Scientist: The target is a tail attachment protein, with this sequence: MVDFAEIADLIADTVADEGLGETVVLTTVTAGTYDPATGLTTPSTTTASVQATIEEYEGAELIAGLGAAGDKKVSIPAAQLSAAPKPTDKVTVATIVYAVVSVRTERAGGVDLLYVLQCRKA

The starting minibinder is: QNFDDANLSPEEQKALLRYLIYQFVLRPRRSFPFRRRGASEEERAAARRRYDAKIDRFMERAQRIIDA

Predicted structure:
């Protein structure tokens, strides 16, 4: 039986340690907690710096409607994150902020291995 | 390819490895991670060899996990 958790760790280590990835910042907006002392709920953002691989969508993928010209395919090893990214998240690459259009999860044996984000300039 | 069953056949294990290679090998080649302006042909070849060695190590480690 394959230890897919170990495969997930290997993917993350290879991208981070072998210089195959780039630093990408994932920004998540969370609803705030009600503060009864102030009567306010203040939304908060969190950021996570991760090592991800970045690709362009290929012509065949564009023809098939899997991406649009100019979109980036940002692949984040799942072991670097505690939760899957969402379309409400933002991704920053080299100071450019992208909206997350879609998220595809690659998983095996019940283990998330890779999140593939379709990213578009905001 | 979604490999949800932990009881993968040998054929499915090989398919998973090929898919992981596609995800990691094709991206660096297409992004030109070894191109630098002013780099000599020798420097480019050395960078390519280092990259290929990294991919070989990944594949070897993945195969050991699968075979374990």
């Amino acid at each position: 039986m394959v230890d897919f958790a170990e495969i997930a760790d290997l993917i993350a280590d290879t991208v981070a340690d072998e210089g195959l990835g780039e630093t990408v910042v994932l920004t998540t907006v969370t609803a705030g907690t009600y503060d009864p002392a102030t009567g306010l709920t203040t939304p908060s953002t969190t950021t996570a710096s991760v090592q991800a691989t970045i690709e362009e969508y290929e012509g065949a993928e564009l023809i098939a409607g899997l991406g649009a010209a100019g979109d980036k395919k940002v692949s984040i090893p799942a072991a670097q994150l505690s939760a899957a990214p969402k379309p409400t998240d933002k991704v920053t690459v080299a100071t450019i902020v992208y909206a997350v259009v879609s998220v595809r999860t690659e998983r095996a044996g019940g283990v998330d291995l890779l999140y593939v984000l379709q990213c578009r300039k905001a | 390819q979604n490999f949800d069953d932990a009881n993968l056949s040998p054929e499915e294990q090989k398919a998973l490895l090929r898919y992981l290679i596609y995800q990691f090998v094709l991206r660096p080649r297409r992004s030109f991670p070894f191109r630098r302006r002013g780099a000599s042909e020798e420097e480019r070849a050395a960078a390519r060899r280092r990259y290929d060695a990294k991919i070989d190590r990944f594949m070897e480690r993945a195969q050991r996990i699968i075979d374990a």

Colleague: Nothing here is measured in a lab; structures and outcomes alike are computer predictions.

Scientist: The first variant changes the binder's aspartate 5 to threonine and arginine 27 to threonine. Asp5, in a loop, grazes target Gly109, while Arg27, in the first helix, rests against target Glu55. Is predicted binding better?

Colleague: Yes, better, and this becomes the running best. The binder shifts: Thr5 meets target Phe4, Thr27 only brushes Glu55, and binder Gln1 forms backbone hydrogen bonds with target Thr105 and Arg107. That strand pairing may outweigh a salt bridge lost between binder Arg30 and target Glu58, though neither change can be credited alone.

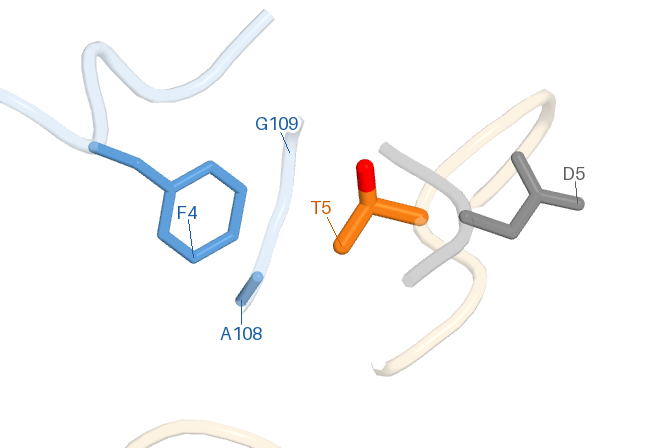
Aspartate 5 to threonine, with the old side chain gray, the new one orange, and target Phe4, Ala108 and Gly109 blue. These views use one predicted model apiece and draw its polar contacts as dashes; the discussion ignores those that don't recur across predictions.

Scientist: Binder Gln13 hydrogen-bonds to the backbone of target Val2, and Phe58, in the second helix, lies against target Leu10, Ile11 and Thr14. Do glutamine 13 to asparagine and phenylalanine 58 to methionine strengthen the modelled hold?

Colleague: No, predicted binding gets far weaker, and no reliable pose emerges. Shortening the amide or removing the aromatic ring could each be responsible.

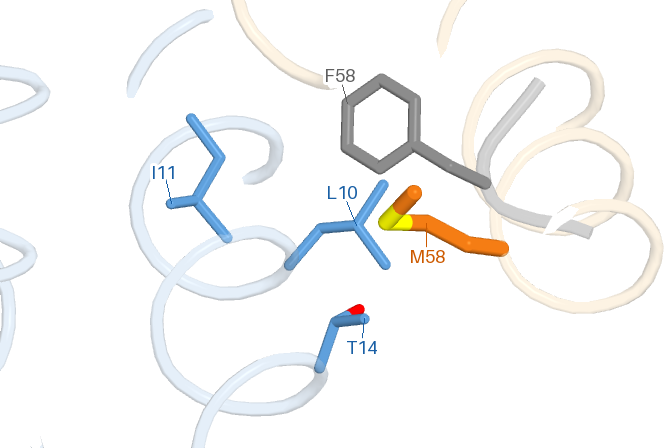
Phenylalanine 58 to methionine, beside target Leu10, Ile11 and Thr14.

Scientist: What is your verdict on phenylalanine 34 to tyrosine, at a first-helix position without lasting target contact: help, hindrance or neither?

Colleague: A predicted help, and it is kept. Tyr34 has no lasting contact either. Binder Leu16 gains contact with target Phe4, and binder Arg61 a salt bridge with target Asp13, so the benefit may be indirect.

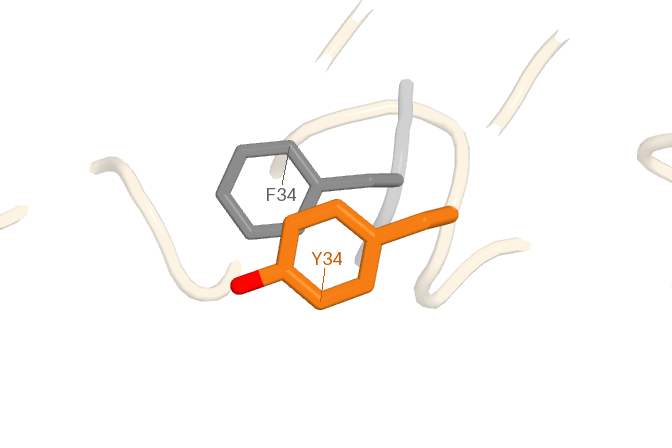
Phenylalanine 34 to tyrosine, with no target residue near enough to draw.

Scientist: Pro28, in the same helix, also lacks a steady partner. Is the binder expected to bind better with proline 28 to leucine?

Colleague: Yes, and the change carries forward. The pose shifts, Leu28 lightly touches target Thr14, Leu20 and Thr53, and binder Phe3 gains a backbone hydrogen bond with target Gly109, while some other contacts go. Leucine restores the backbone NH that proline lacks, which may steady the helix.

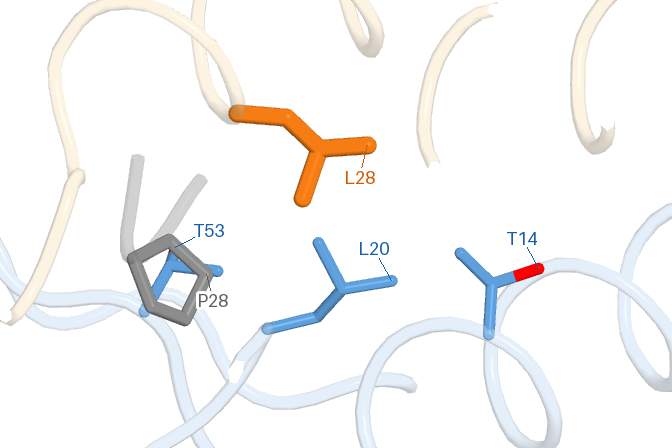
Proline 28 to leucine near target Thr14, Leu20 and Thr53, with the old binder overlaid on the new pose.

Scientist: Leu17, in the first helix, sits against target Val2, Phe4 and Ile7. Does leucine 17 to alanine strengthen the hold?

Colleague: Yes, it strengthens predicted binding and joins the running best. Ala17 still contacts Val2 and Phe4, and binder Gln13 regains a hydrogen bond to Val2 lost in the previous variant. A smaller side chain probably lets the target's N-terminal segment settle closer.

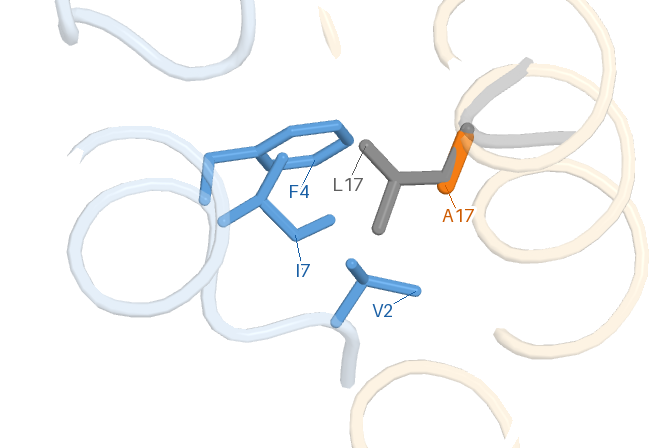
Leucine 17 to alanine, facing target Val2, Phe4 and Ile7.

Scientist: Pro10, early in that helix, just reaches target Met1. Is proline 10 to leucine a help, a hindrance or neither?

Colleague: Neither, really, in the prediction, so proline stays. Leu10 lies against Met1, but binder Ala17 loses target Val2, perhaps an even trade.

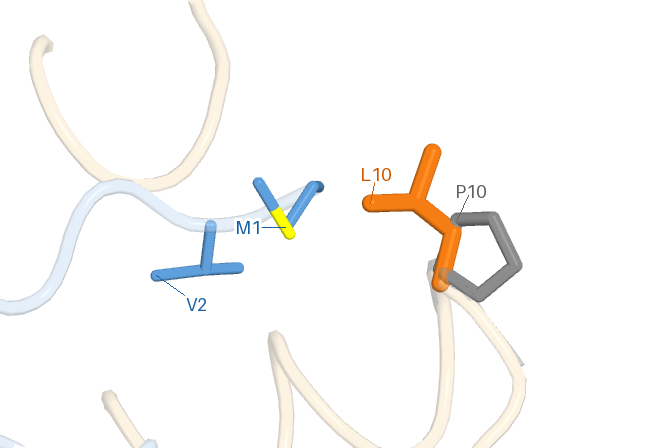
Proline 10 to leucine, near target Met1 and Val2.

Scientist: Arg30, in the first helix, forms a salt bridge with target Glu55. Is binding better with arginine 30 to alanine?

Colleague: No, it is predicted to be about the same, and arginine remains. Ala30 still touches Glu55, suggesting that the charge pairing adds little.

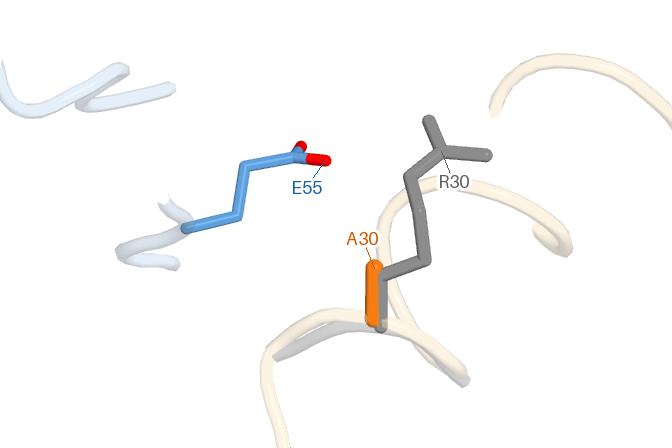
Arginine 30 to alanine, beside target Glu55.

Scientist: First-helix Ser31 touches target Thr53. Second-helix Lys54 lies along target Glu18 and Leu20, hydrogen-bonding to the Glu18 backbone. Do serine 31 to methionine and lysine 54 to tyrosine tighten the hold?

Colleague: No, modelled binding gets weaker, and both are dropped. Met31 reaches target Thr53 and Glu55, while Tyr54 trades the lysine's contacts for target Thr14. Binder Phe24 also loses target Leu114. Added bulk at either position may unseat the helices.

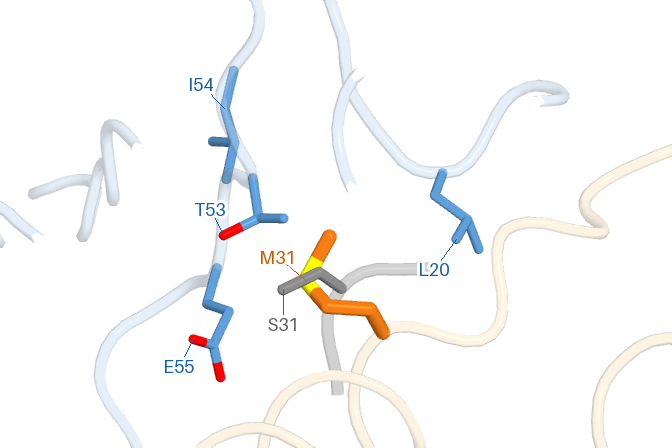
Serine 31 to methionine, with target Leu20, Thr53, Ile54 and Glu55.

Scientist: What about alanine 17 to tyrosine with isoleucine 55 to histidine? Ala17 contacts target Val2 and Phe4, and second-helix Ile55 grazes target Leu20.

Colleague: A large predicted hindrance, so the running best stands. Tyr17 touches target Val2 and Ile7 but not Phe4, His55 has no stable contact, and binder Phe24 loses target Leu114. Crowding at position 17 is plausible, but this pair cannot separate the causes.

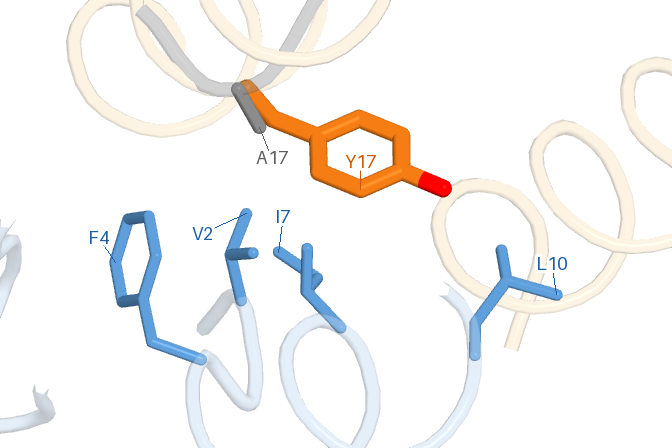
Alanine 17 to tyrosine, among target Val2, Phe4, Ile7 and Leu10.

Scientist: Phe3, on the binder's strand, pairs its backbone with target Arg107 and Gly109 and leans on Ala108. Does phenylalanine 3 to tyrosine give better binding?

Colleague: No, computed binding is about the same, and Phe3 stays. Tyrosine keeps those contacts, so its hydroxyl seems to add nothing.

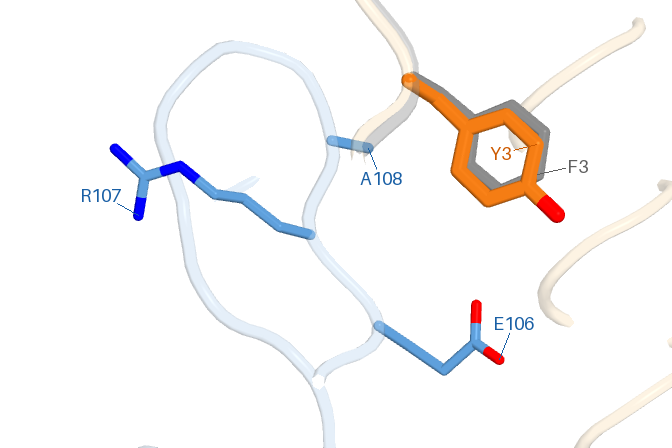
Phenylalanine 3 to tyrosine, alongside target Glu106, Arg107 and Ala108.

Scientist: With Phe3 on target Ala108 and Ser31 on target Thr53, do phenylalanine 3 to leucine and serine 31 to arginine strengthen the hold?

Colleague: No, predicted binding weakens, and neither is kept. Leu3 still pairs with target Arg107 but loses Ala108 and Gly109. Arg31 gains a salt bridge with target Glu22, yet binder Arg30 and Pro33 lose packing. A looser strand, bulk at position 31, or both could explain it.

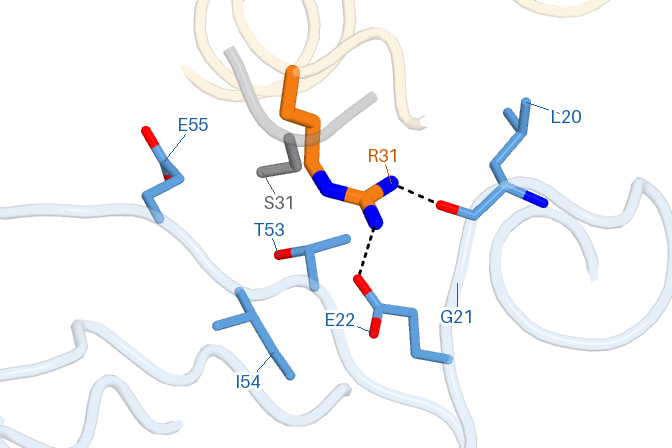
Serine 31 to arginine, near target Leu20, Glu22, Thr53 and Glu55.

Scientist: Arg35, late in the first helix, makes a salt bridge with target Glu22. Does arginine 35 to glutamate help, hinder or neither?

Colleague: Neither, by prediction, so it is set aside. Glu35 has no steady contact, which suggests the bridge is dispensable, as charge pairs exposed to water often are.

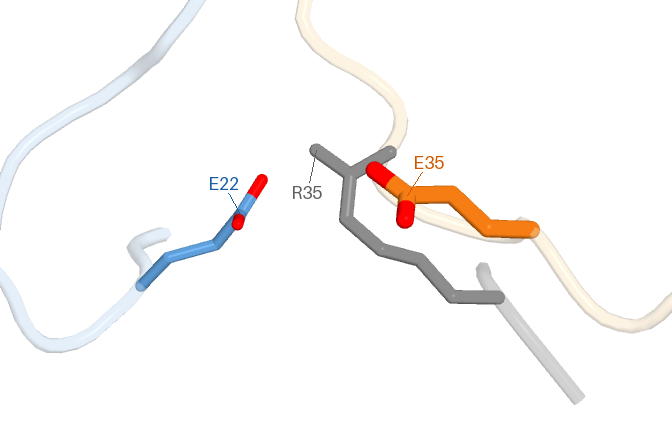
Arginine 35 to glutamate, with target Glu22.

Scientist: Is binding better with alanine 17 to tyrosine alone, where the binder's methyl group meets target Val2 and Phe4?

Colleague: No, it is predicted to be far worse, and alanine stays. Tyr17 again exchanges Phe4 for target Ile7, and binder Phe58 loses target Ile11. This change is enough to do the damage without His55, probably because the ring is too large for the space.

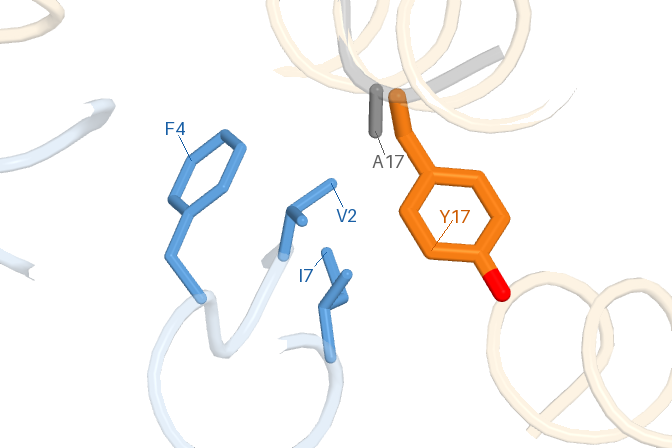
Alanine 17 to tyrosine, against target Val2, Phe4 and Ile7.

Scientist: Asn2, on the binder's strand, rests on target Arg107. Does asparagine 2 to isoleucine firm up the hold?

Colleague: No, modelled binding stays roughly where it is, and Asn2 remains. Ile2 rests on Arg107 too, so either side chain apparently serves.

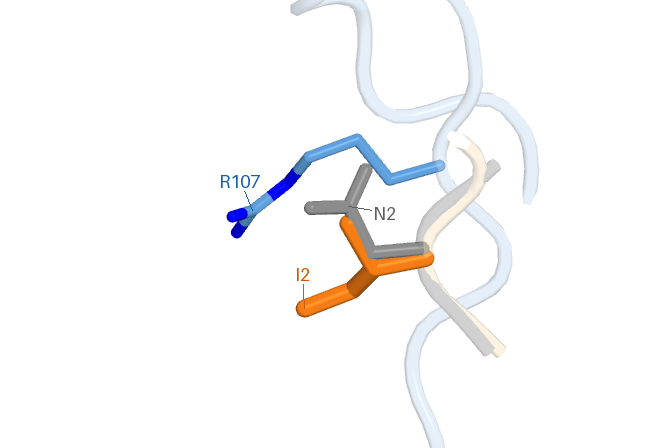
Asparagine 2 to isoleucine, beside target Arg107.

Scientist: Second-helix Tyr51 touches target Leu20 and hydrogen-bonds to its backbone. What is your verdict on tyrosine 51 to tryptophan?

Colleague: Neither help nor hindrance is predicted, so tyrosine stays. Trp51 covers Leu20 without the hydrogen bond, suggesting that ring packing matters more here.

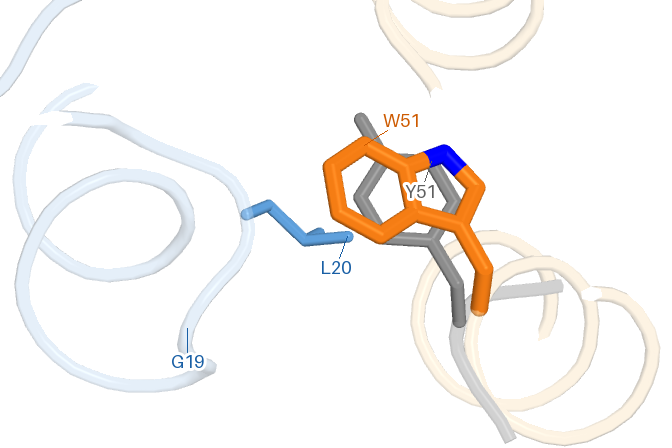
Tyrosine 51 to tryptophan, near target Gly19 and Leu20.

Scientist: Is binding better with lysine 54 to valine, replacing the side chain that contacts target Leu20 and bonds to the Glu18 backbone?

Colleague: No, about the same as computed, and lysine remains. Val54 loses the bond but touches both residues. Tyr54 gives up both in the earlier pair, so that packing may count for more than the charge.

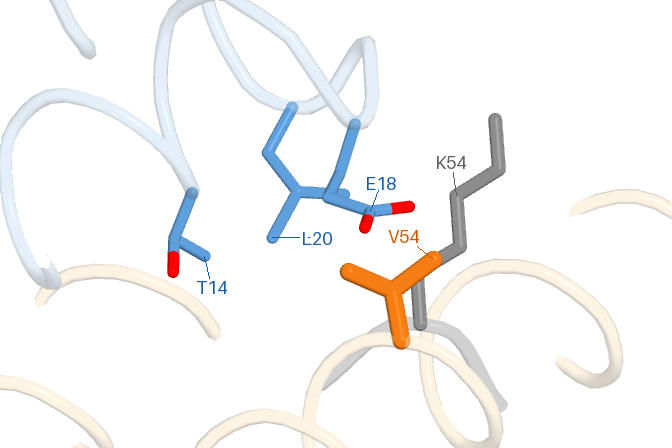
Lysine 54 to valine, with target Thr14, Glu18 and Leu20.

Scientist: In the first helix, Arg29 has no lasting target contact and Pro33 touches target Glu22. Do arginine 29 to aspartate and proline 33 to aspartate strengthen the hold?

Colleague: Yes, predicted binding strengthens, making this the running best. Neither aspartate steadily contacts the target, but binder Ser31 now hydrogen-bonds to the backbone of target Ile54, and binder Tyr34 settles against that residue. Binder Phe58 loses target Ile11. The pair may reshape this end of the helix to place its neighbours better.

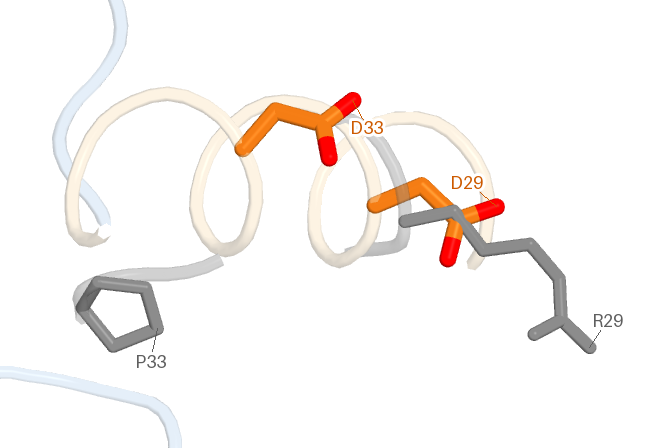
Arginine 29 to aspartate and proline 33 to aspartate, with the old binder overlaid on the new pose and no target residue near enough to draw.

Scientist: First-helix Leu16 brushes target Phe4 and Ala108, and second-helix Ala62 brushes target Leu10. Do leucine 16 to glutamate and alanine 62 to leucine help, hinder or neither?

Colleague: They hinder predicted binding and are dropped. Glu16 only grazes Ala108, Leu62 meets target Ile7, and the binder's strand loses its backbone bonds to target Thr105 and Arg107. Either charge beside a nonpolar patch or extra bulk might dislodge it.

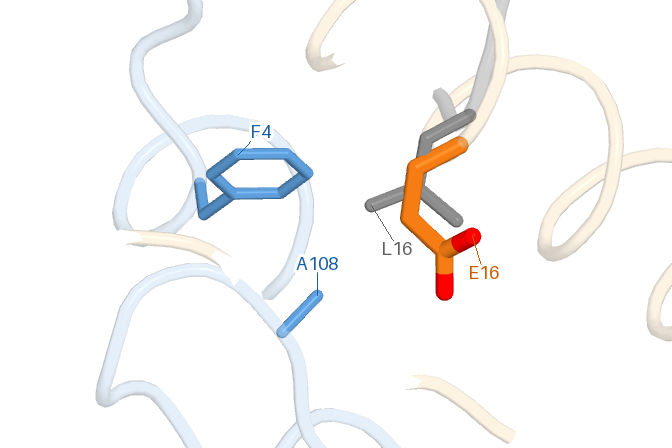
Leucine 16 to glutamate, near target Phe4 and Ala108.

Scientist: Second-helix Arg57 and Arg61 both form salt bridges with target Glu18, and Arg61 also touches target Leu10. Is binding better with arginine 57 to isoleucine and arginine 61 to tryptophan?

Colleague: No, the prediction is about the same, so the arginines stay. Both bridges disappear, but Trp61 keeps Leu10, and a new bridge from binder Lys54 to target Asp17 may compensate.

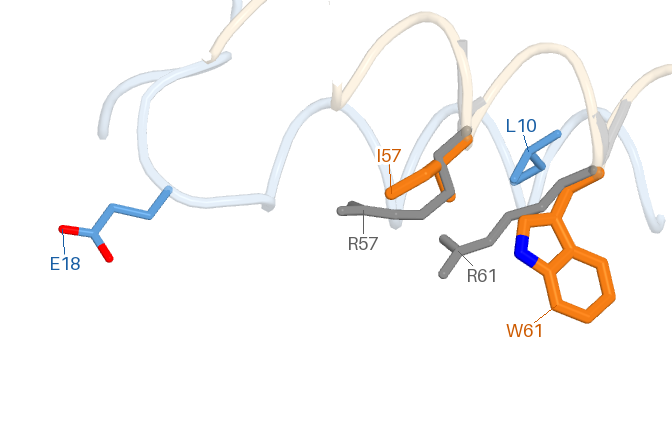
Arginine 57 to isoleucine and arginine 61 to tryptophan, with target Leu10 and Glu18.

Scientist: Which design is best overall?

Colleague: The one carrying Thr5, Ala17, Thr27, Leu28, Asp29, Asp33 and Tyr34. It is predicted to bind far better than the start, with a confidently modelled interface: QNFDTANLSPEEQKALARYLIYQFVLTLDRSFDYRRRGASEEERAAARRRYDAKIDRFMERAQRIIDA

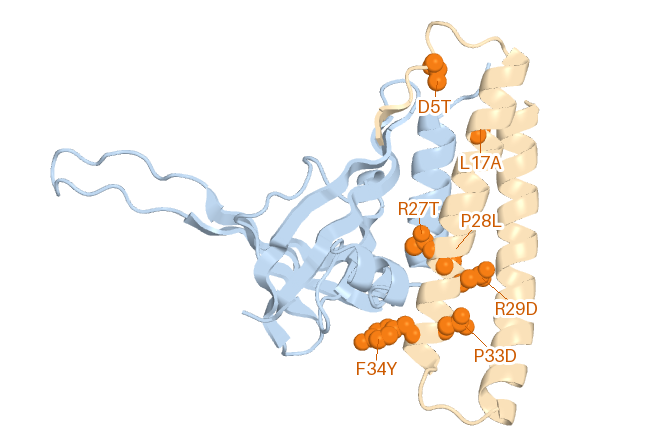
The final complex, with the target pale blue, the binder pale orange, and side chains that differ from the start as orange spheres.

Scientist: What does this target want from a binder?

Colleague: The predictions favor a short strand whose backbone pairs with target Thr105, Arg107 and Gly109, with an aromatic ring at binder position 3 over target Ala108. They also favor nonpolar packing from the helices: binder Phe24 on target Ile11, Val15 and Leu114, binder Phe58 and Ile65 around target Leu10, and binder Leu28 and Tyr51 on target Leu20. Binder position 17 does best small, facing target Val2 and Phe4. Late in the first helix, the favored design lacks prolines and sets Ser31 and Tyr34 against target Ile54.

Salt bridges from binder positions 30, 35, 57 and 61 appear replaceable. The clearest thing to avoid is a bulky ring at binder position 17. Asn13 with Met58, Glu16 with Leu62, Met31 with Tyr54, and Leu3 with Arg31 also weaken predicted binding, though the evidence counts against each pair only as a whole.